# Design review of an antibody Fv against bacterial acylphosphatase

The target is bacterial acylphosphatase (residues unprefixed): MIELRATITGKVQGVRFRDYVQASASELGLFGYVKNQSDGSVFVLAQGEPEVLKSLVEYLHEGSSLSQVEGVAVEWGTASVTYDDFSLLQ

Starting Fv (heavy chain H:, light chain L:, each numbered sequentially): VH: EVQLVQSGAEVKKPGSSVKVSCKASGGNFRREFISWVRQAPGQGLEWMGAILPIHGLTNYAQKFQGRVTITADESTSTAYMELSSLRSEDTAVYYCARKQLTKRYIDYWGQGTLVTVSS VL: NFMLTQPHSVSESPGKTVTISCTRSSGSIGDYLLQWYQQRPGSAPTTVIYEYDQLPSGVPDRFSGSIDSSSNSASLTISGLKTEDEADYYCQSHDDSGNEKIFGGGTKLTVL

This is the structural model for those sequences.
């Protein structure tokens, strides 16, 4: 199982971005979580097939209606801990 | 210019199955979610599930898990919803609806297909 | 699981403003993206609001959406009512997993 870790920068907090990511990852059948970072970015951990994870990256670039995504930094790896849902963390 | 055209009305007996088609035109079928939503006479809307053809990905509402099968044929740009073990409470209009990958809302609906289940 | 509760019916005169509520039974209304659909008699639904308060292209700006965290509800507001606004209106949201999509029971709007 492949794991994607993404850091999203821009106007991405307080704009319903985490809700957008959770809904998008869920409709793609991906597992993991999304959370705000103290530096103003958003962090996403997602697990699934590489082609499906690439589709999630398209969602991350699009963003919620009120967001302004300036960058999406992606790291790929293999899952050591598996998730069974996609959670919105506070 | 996007259109979703569904198959015609059907009358079915309890215990049988029905398969409704939804032919899409004017879009990029592989990269579109096709959702199925039903509405019993005089009742509200009920989400059944969806398919995203590019990944062969299906999602089913828990209520219909085990009875519904959603498929797609990319060569004809047609999605299908099959509901088995029909009962009278499955009498409804069945709609297909489209949302493009990465977009935020459903932008097109099919005309609806009435399925009547009666003895 | 959760429910979305709407009034069964509302009515108002042409030119006036109506508000239709949608109350979520569990979880905070603002944490679960919410849509509104319009369904005229004999027709398929159409999207009139997405993400609580955003309008699809072609939807008149006399339609608006809002949320109120104190009542845990969303609202669809239609100003300058026209007879063509007579329809059923449904809110729709999702559960904690994001996989289960739930509609409210629907509200019949009559324009008299």
């Amino acid at each position: 199982m492949i794991e994607l870790r993404a850091t999203i920068t821009g106007k991405v907090q307080g704009v319903r971005f985490r809700d957008y990511v959770q809904a998008s990852a869920s409709e793609l059948g991906l597992f993991g979580y999304v959370k705000n970072q103290s530096d103003g970015s958003v962090f996403v951990l997602a697990q699934g097939e590489p082609e499906v994870l690439k589709s999630l990256v398209e969602y991350l670039h699009e963003g919620s209606s009120l967001s302004q995504v300036e960058g999406v930094a992606v790291e790929w790896g293999t899952a050591s801990v598996t998730y069974d849902d996609f959670s919105l963390l506070q | 210019e996007v259109q979703l055209v569904q198959s015609g009305a059907e009358v079915k007996k309890p215990g049988s199955s029905v398969k409704v088609s939804c032919k899409a035109s004017g879009g990029n079928f592989r990269r579109e979610f096709i959702s199925w939503v039903r509405q019993a006479p005089g009742q509200g809307l009920e989400w059944m599930g969806a398919i995203l053809p590019i990944h062969g990905l299906t999602n089913y509402a828990q209520k219909f898990q085990g009875r519904v099968t959603i498929t797609a044929d990319e060569s004809t740009s047609t999605a299908y919803m099959e509901l088995s073990s029909l009962r009278s409470e499955d009498t409804a209009v069945y709609y297909c609806a489209r949302k493009q990958l990465t977009k935020r809302y459903i932008d097109y609906w099919g005309q609806g297909t009435l399925v009547t289940v009666s003895s | 699981n959760f429910m979305l509760t709407q009034p069964h019916s509302v009515s108002e005169s042409p030119g006036k403003t109506v508000t239709i509520s949608c109350t979520r039974s569990s979880g905070s209304i603002g944490d679960y993206l919410l849509q509104w659909y319009q369904q005229r008699p004999g027709s398929a639904p159409t999207t009139v609001i997405y993400e609580y308060d955003q309008l699809p292209s072609g939807v008149p700006d006399r339609f608006s959406g809002s949320i109120d965290s104190s009542s845990n509800s969303a609202s669809l507001t239609i100003s300058g009512l026209k007879t063509e606004d007579e329809a059923d209106y449904y809110c729709q949201s999702h559960d904690d997993s994001g996989n289960e999509k739930i509609f409210g029971g629907g509200t019949k709007l009559t324009v008299l």

All structures and binding effects here are computed predictions, not measurements.

1. L:D31Y + L:D53T + L:D96L leaves computed binding about unchanged, so the starting design remains the current lead. L:Y31 removes a negative charge near D19, but L:T53 gives up the salt bridge to R16, and L:L96 loses a backbone hydrogen bond to Q22. A backbone bond to R16 also passes from L:E51 to L:G30. Gains and losses may cancel.

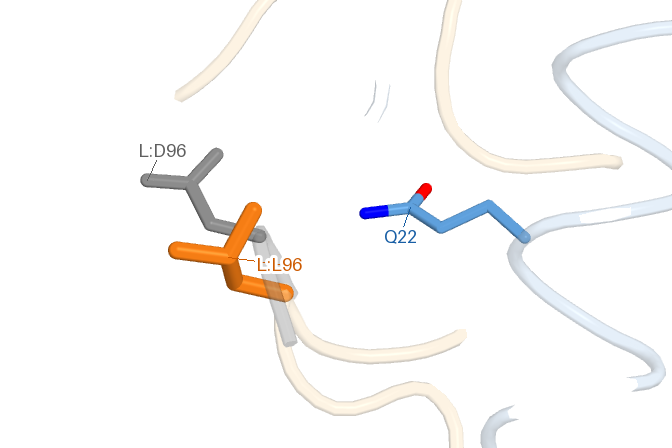
L:D96L beside Q22, with the old side chain gray, the new one orange and target residues blue. These views use one predicted model apiece and draw its polar contacts as dashes; some don't hold up in repeat predictions, and the text doesn't count them.

2. H:T102G is predicted to destabilize the complex severely and is dropped. This CDR-H3 threonine rests against the helical residues E58, Y59 and E62 while its backbone bonds to Y20. Glycine makes only a backbone bond to Y59. With its present neighbors, the loop may need that side chain to stay seated.

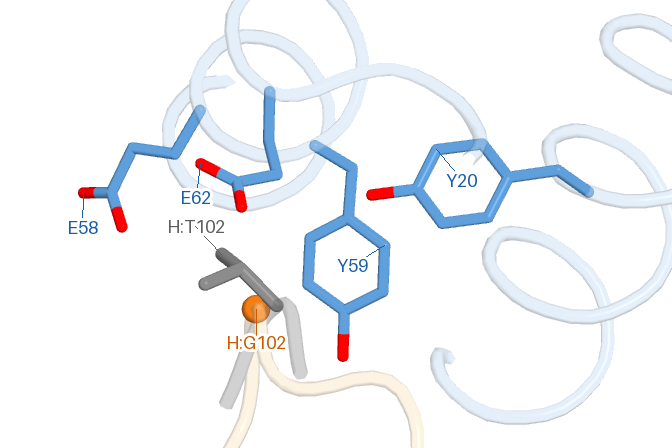
H:T102G with Y20, E58, Y59 and E62.

3. H:L101F scores above the current lead and replaces it. Leucine contacts only Y59, whereas the broader ring covers S55, E58 and Y59 along the helix. Nearby in CDR-H3, H:R104 trades its E62 salt bridge and its G63 and S65 contacts for Y20, A23 and a salt bridge to E27. The benefit could come from the ring, the rearrangement or both.

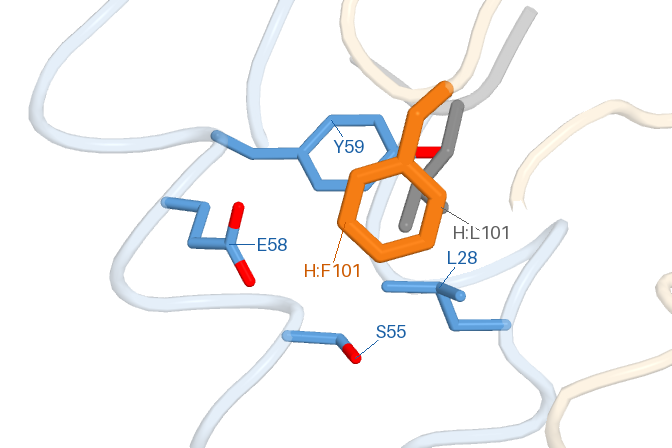
H:L101F with L28, S55, E58 and Y59.

4. H:L57I scores level with the current lead and is not kept. In CDR-H2, isoleucine preserves the hydrophobic contact with L28 and reaches V52, while the light chain loses contacts with S65 and A23. Either aliphatic shape seems to fit.

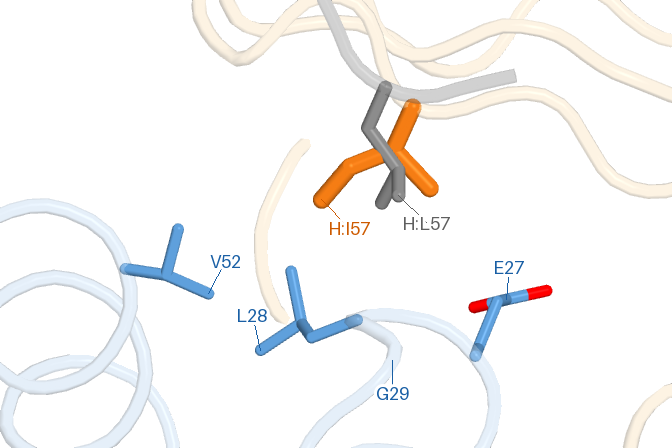
H:L57I with E27, L28, G29 and V52.

5. With H:K99Q + L:N99K, computed binding goes up, and both mutations are carried forward. H:Q99 replaces a salt bridge to E27 with a hydrogen bond, and L:K99 in CDR-L3 grazes E27 and G29 as well as S26. H:F33 gains contact with L28, although contacts with S55 and Q22 are lost elsewhere. A neutral amide may be cheaper to bury than lysine, but neither mutation is tested alone.

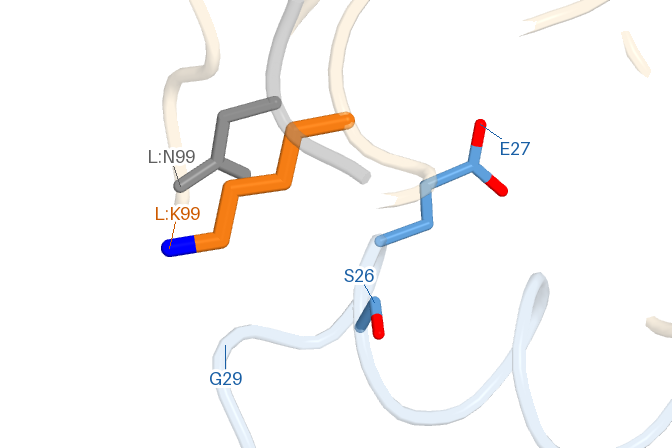
L:N99K with S26, E27 and G29.

6. H:L57F + L:Y52W underperforms in silico and is discarded. The larger rings retain their respective partners, L28 and R16, and H:F57 adds G29. However, H:R31 loses its salt bridge to E58, and H:H55 loses its E51 contact and S55 hydrogen bond. Extra bulk at either site may displace the heavy chain from that helix.

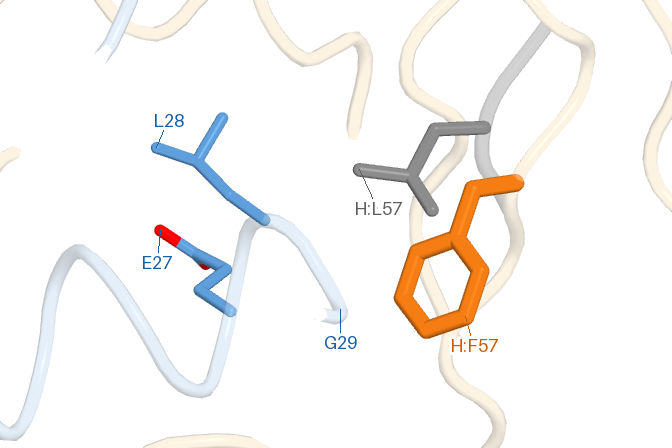
H:L57F with E27, L28 and G29.

7. H:T102G, now made in the updated lead, has little effect on computed binding and is not retained. Glycine again gives up the packing against E58, Y59 and E62, but this time keeps the backbone bond to Y20. H:F101 reaches E62, and H:R104 reaches Y59 and S24. These neighbors appear to compensate, which would explain why the same mutation was so costly earlier.

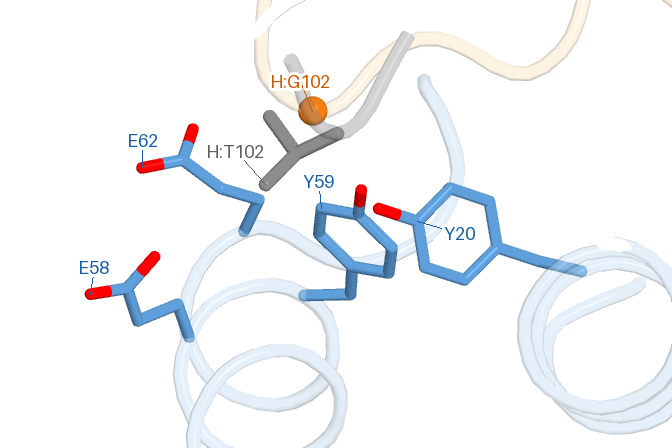
H:T102G with Y20, E58, Y59 and E62.

8. H:F101Y + L:Q54Y is neither favored nor disfavored by the calculation, and the current lead stands. H:Y101 hydrogen-bonds to S55 and E58, while L:Y54 lies against S65 and L66 as glutamine did. L:Y50 loses its S65 contact. The new bonds may only repay the cost of taking polar groups out of water.

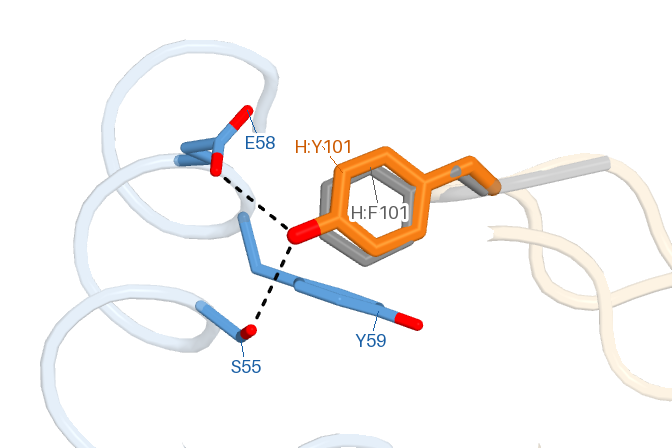
H:F101Y with S55, E58 and Y59.

9. L:S97T makes no appreciable difference in silico, so serine stays. Both residues bond to S26 through the CDR-L3 backbone, which probably makes the added methyl group irrelevant.

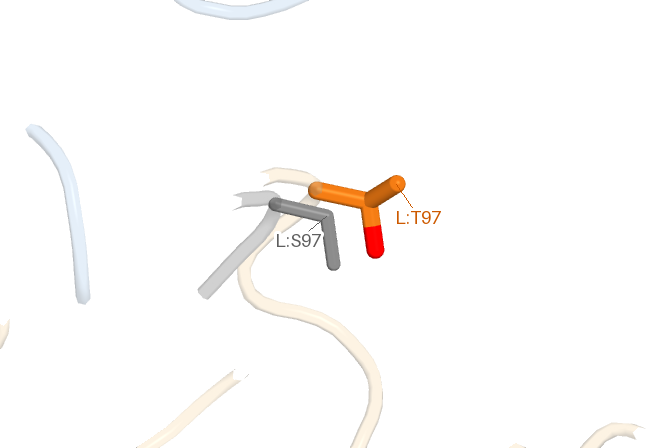
L:S97T, with no target residue near enough to draw.

10. H:T102L + H:R104Q + L:G30E scores about even with the current lead and is set aside. H:L102 reproduces threonine's contacts, and L:E30 only skims D19, as glycine did. H:Q104 stays against Y20, A23 and S24, exchanging the E27 salt bridge for hydrogen bonds to S24 and E27. H:F101 loses its packing along the helix. A positive charge at H:104 appears dispensable.

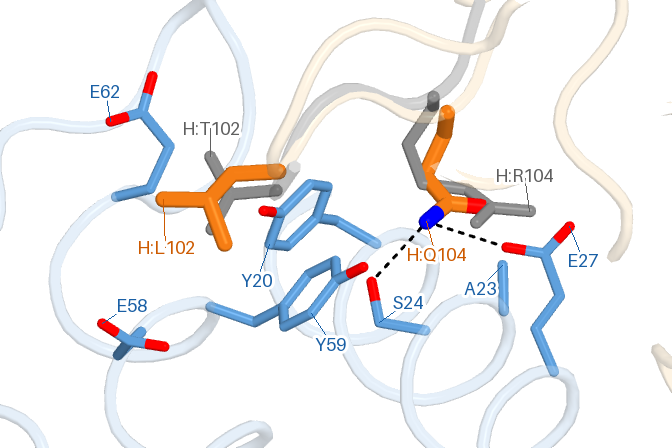
H:R104Q + H:T102L with Y20, A23, S24, E27, E58, Y59 and E62.

11. H:H55F + H:R104I + L:H94W is predicted to stabilize the complex, and this mutant becomes the current lead. H:F55 keeps E51 and V52 and replaces a hydrogen bond to S55 with packing. H:I104 covers Y20, A23 and S24 without arginine's salt bridge, while L:W94 extends from A23 to E27 and hydrogen-bonds to it. H:F101 loses S55 and Y59, and L:S97 loses its bond to S26. More nonpolar coverage, with E27 still paired, plausibly outweighs these losses, though no single mutation can be credited.

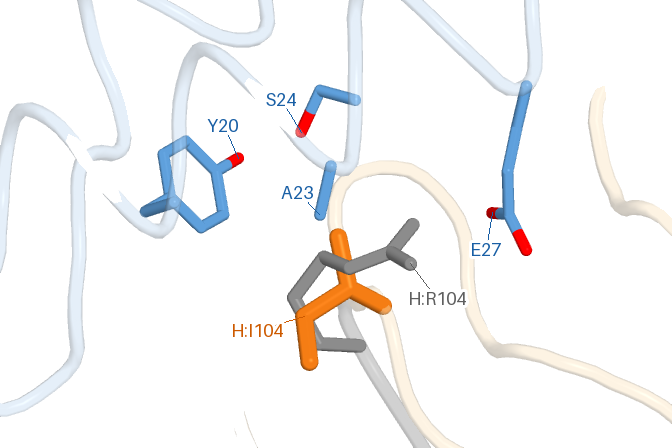
H:R104I with Y20, A23, S24 and E27.

12. L:E51K is strongly disfavored by the calculation and is rejected. This CDR-L2 glutamate makes a backbone bond to R16 and a hydrogen bond to the backbone of S65. The mutant cannot be placed reliably on the target, so its contacts are unknown. Reversing the charge near R16 and removing a hydrogen-bond acceptor are possible causes.

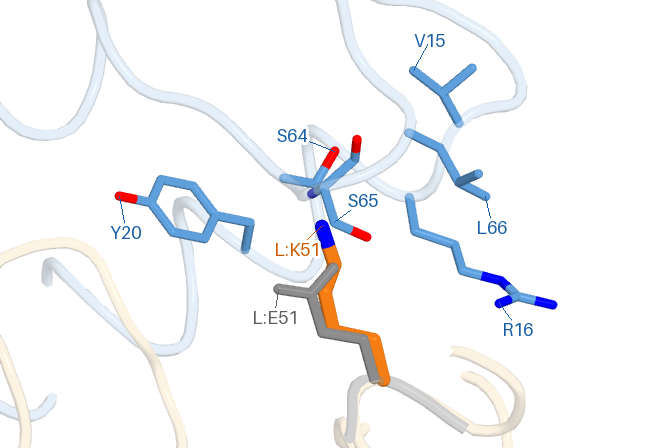
L:E51K laid onto the earlier design's pose, with V15, R16, Y20, S64, S65 and L66.

13. After L:P56F + L:K99N, computed binding holds steady, and neither mutation is adopted. Neither residue at L:56 makes lasting contact with the target. Restoring L:N99 removes glancing contacts with G29 and F31, and L:W94 loses its bond to E27. The lysine therefore seems to contribute little in this background.

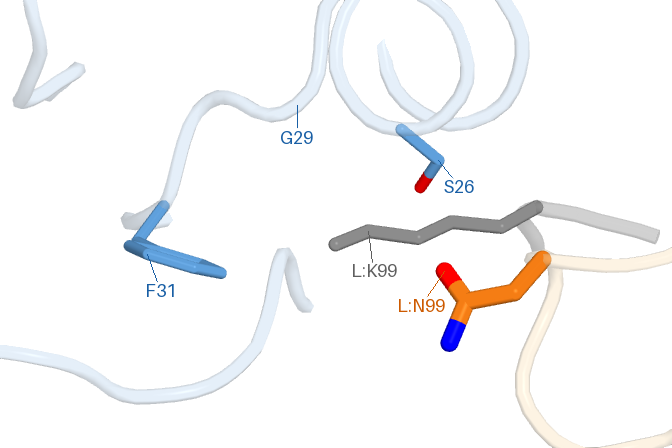
L:K99N with S26, G29 and F31.

14. H:F101Y alone roughly matches the current lead in silico, so phenylalanine remains. Either ring leans on E58, and the hydroxyl now adds no hydrogen bond to the target. H:R31 loses its salt bridge to E58 without an evident penalty.

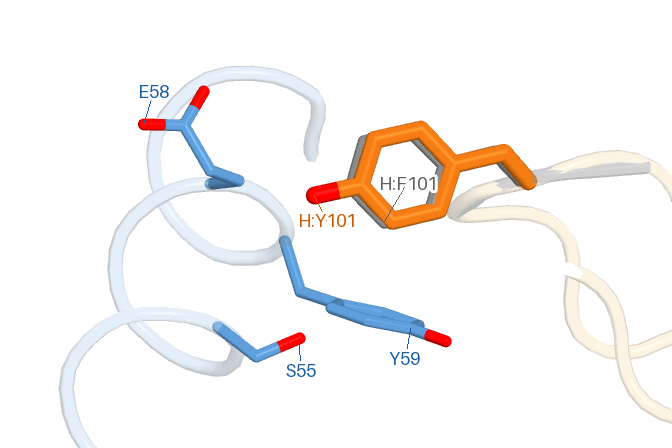
H:F101Y with S55, E58 and Y59.

15. H:T102K + L:G30T leaves predicted stability much the same and is not carried forward. H:K102 retains threonine's contacts, adds E58 and forms a salt bridge to E62, while L:T30 remains marginal to D19. Desolvating and ordering a flexible lysine may offset the attraction.

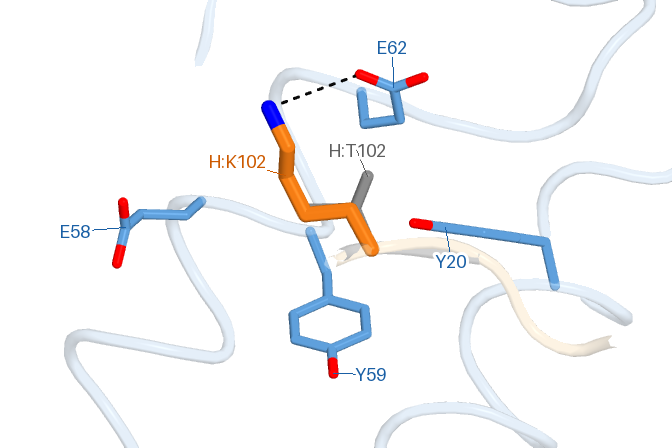
H:T102K with Y20, E58, Y59 and E62.

16. H:F101N scores on a par with the current lead, which stays. Asparagine only brushes E58 and Y59, but H:T102 takes over the packing against E58. Although the ring helped when introduced, it no longer appears necessary.

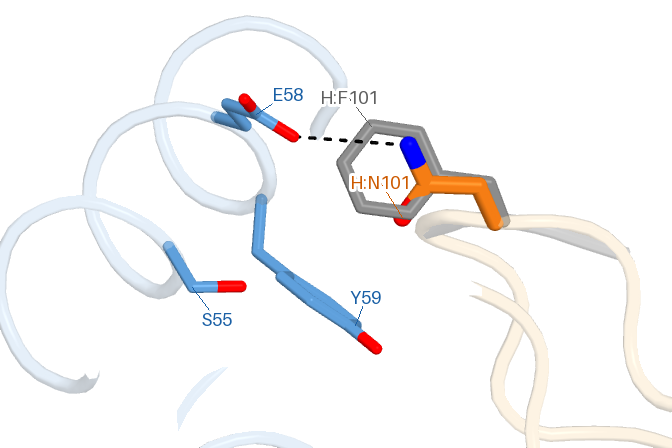
H:F101N with S55, E58 and Y59.

17. With L:L33R, computed binding goes down, and leucine is kept. This CDR-L1 leucine nestles among R16, D19 and Y20, whereas arginine holds only D19. L:Q54 also loses its hydrogen bond to S65. A long cation probably fits poorly beside R16, where a compact nonpolar group can cover neighboring side chains.

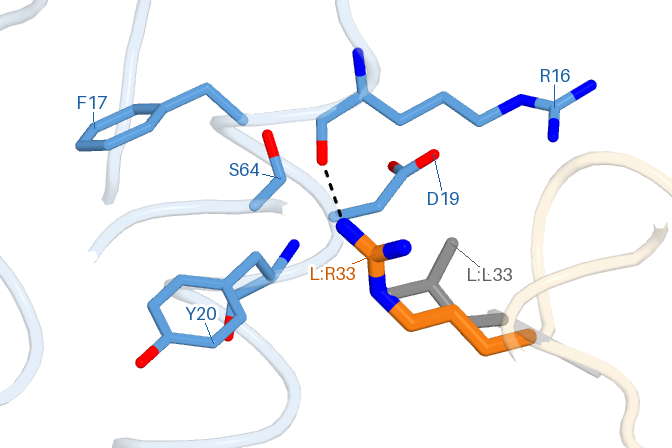
L:L33R with R16, F17, D19, Y20 and S64.

The best design overall is mutant 11, which carries H:H55F + H:K99Q + H:L101F + H:R104I + L:H94W + L:N99K. It scores far above the starting Fv, and its interface is predicted with confidence.

Final sequence: VH: EVQLVQSGAEVKKPGSSVKVSCKASGGNFRREFISWVRQAPGQGLEWMGAILPIFGLTNYAQKFQGRVTITADESTSTAYMELSSLRSEDTAVYYCARQQFTKIYIDYWGQGTLVTVSS VL: NFMLTQPHSVSESPGKTVTISCTRSSGSIGDYLLQWYQQRPGSAPTTVIYEYDQLPSGVPDRFSGSIDSSSNSASLTISGLKTEDEADYYCQSWDDSGKEKIFGGGTKLTVL

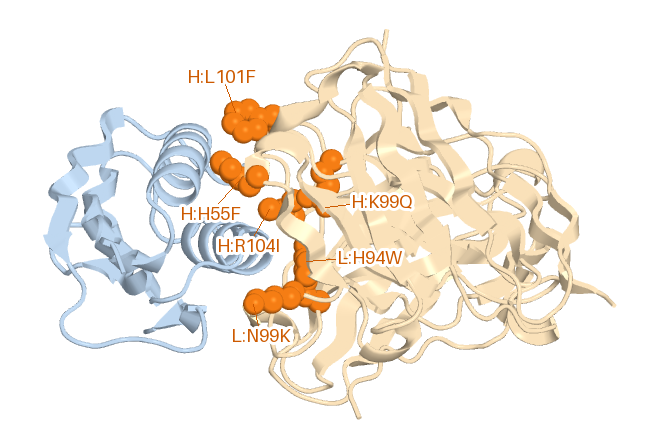
The final complex, with the target pale blue, the binder pale orange and side chains that differ from the start as orange spheres.

The predictions favor nonpolar coverage of the target helix spanning D19 to L28, with polar partners for E27. L:L33, H:I104, L:W94, H:F33 and an aliphatic residue at H:57 supply the coverage, while H:Q99, L:W94 and L:K101 pair with E27. On the helix spanning E51 to E62, the favored design places aromatic H:F55 at one end and uses H:R31 and H:K103 for salt bridges to E58 and E62. At the R16 and S65 loops, the calculation favors keeping glutamate at L:51.

H:101 and H:102 accept varied side chains in the later leads, but every tolerated H:102 mutant preserves the backbone bond to Y20, and glycine there is risky without support from its neighbors. The predictions argue against positive charges near R16 at L:33 or L:51, and against enlarging H:57 and L:52 together. Extra polar bonds to S55, E58 or E62 bring no clear computed gain.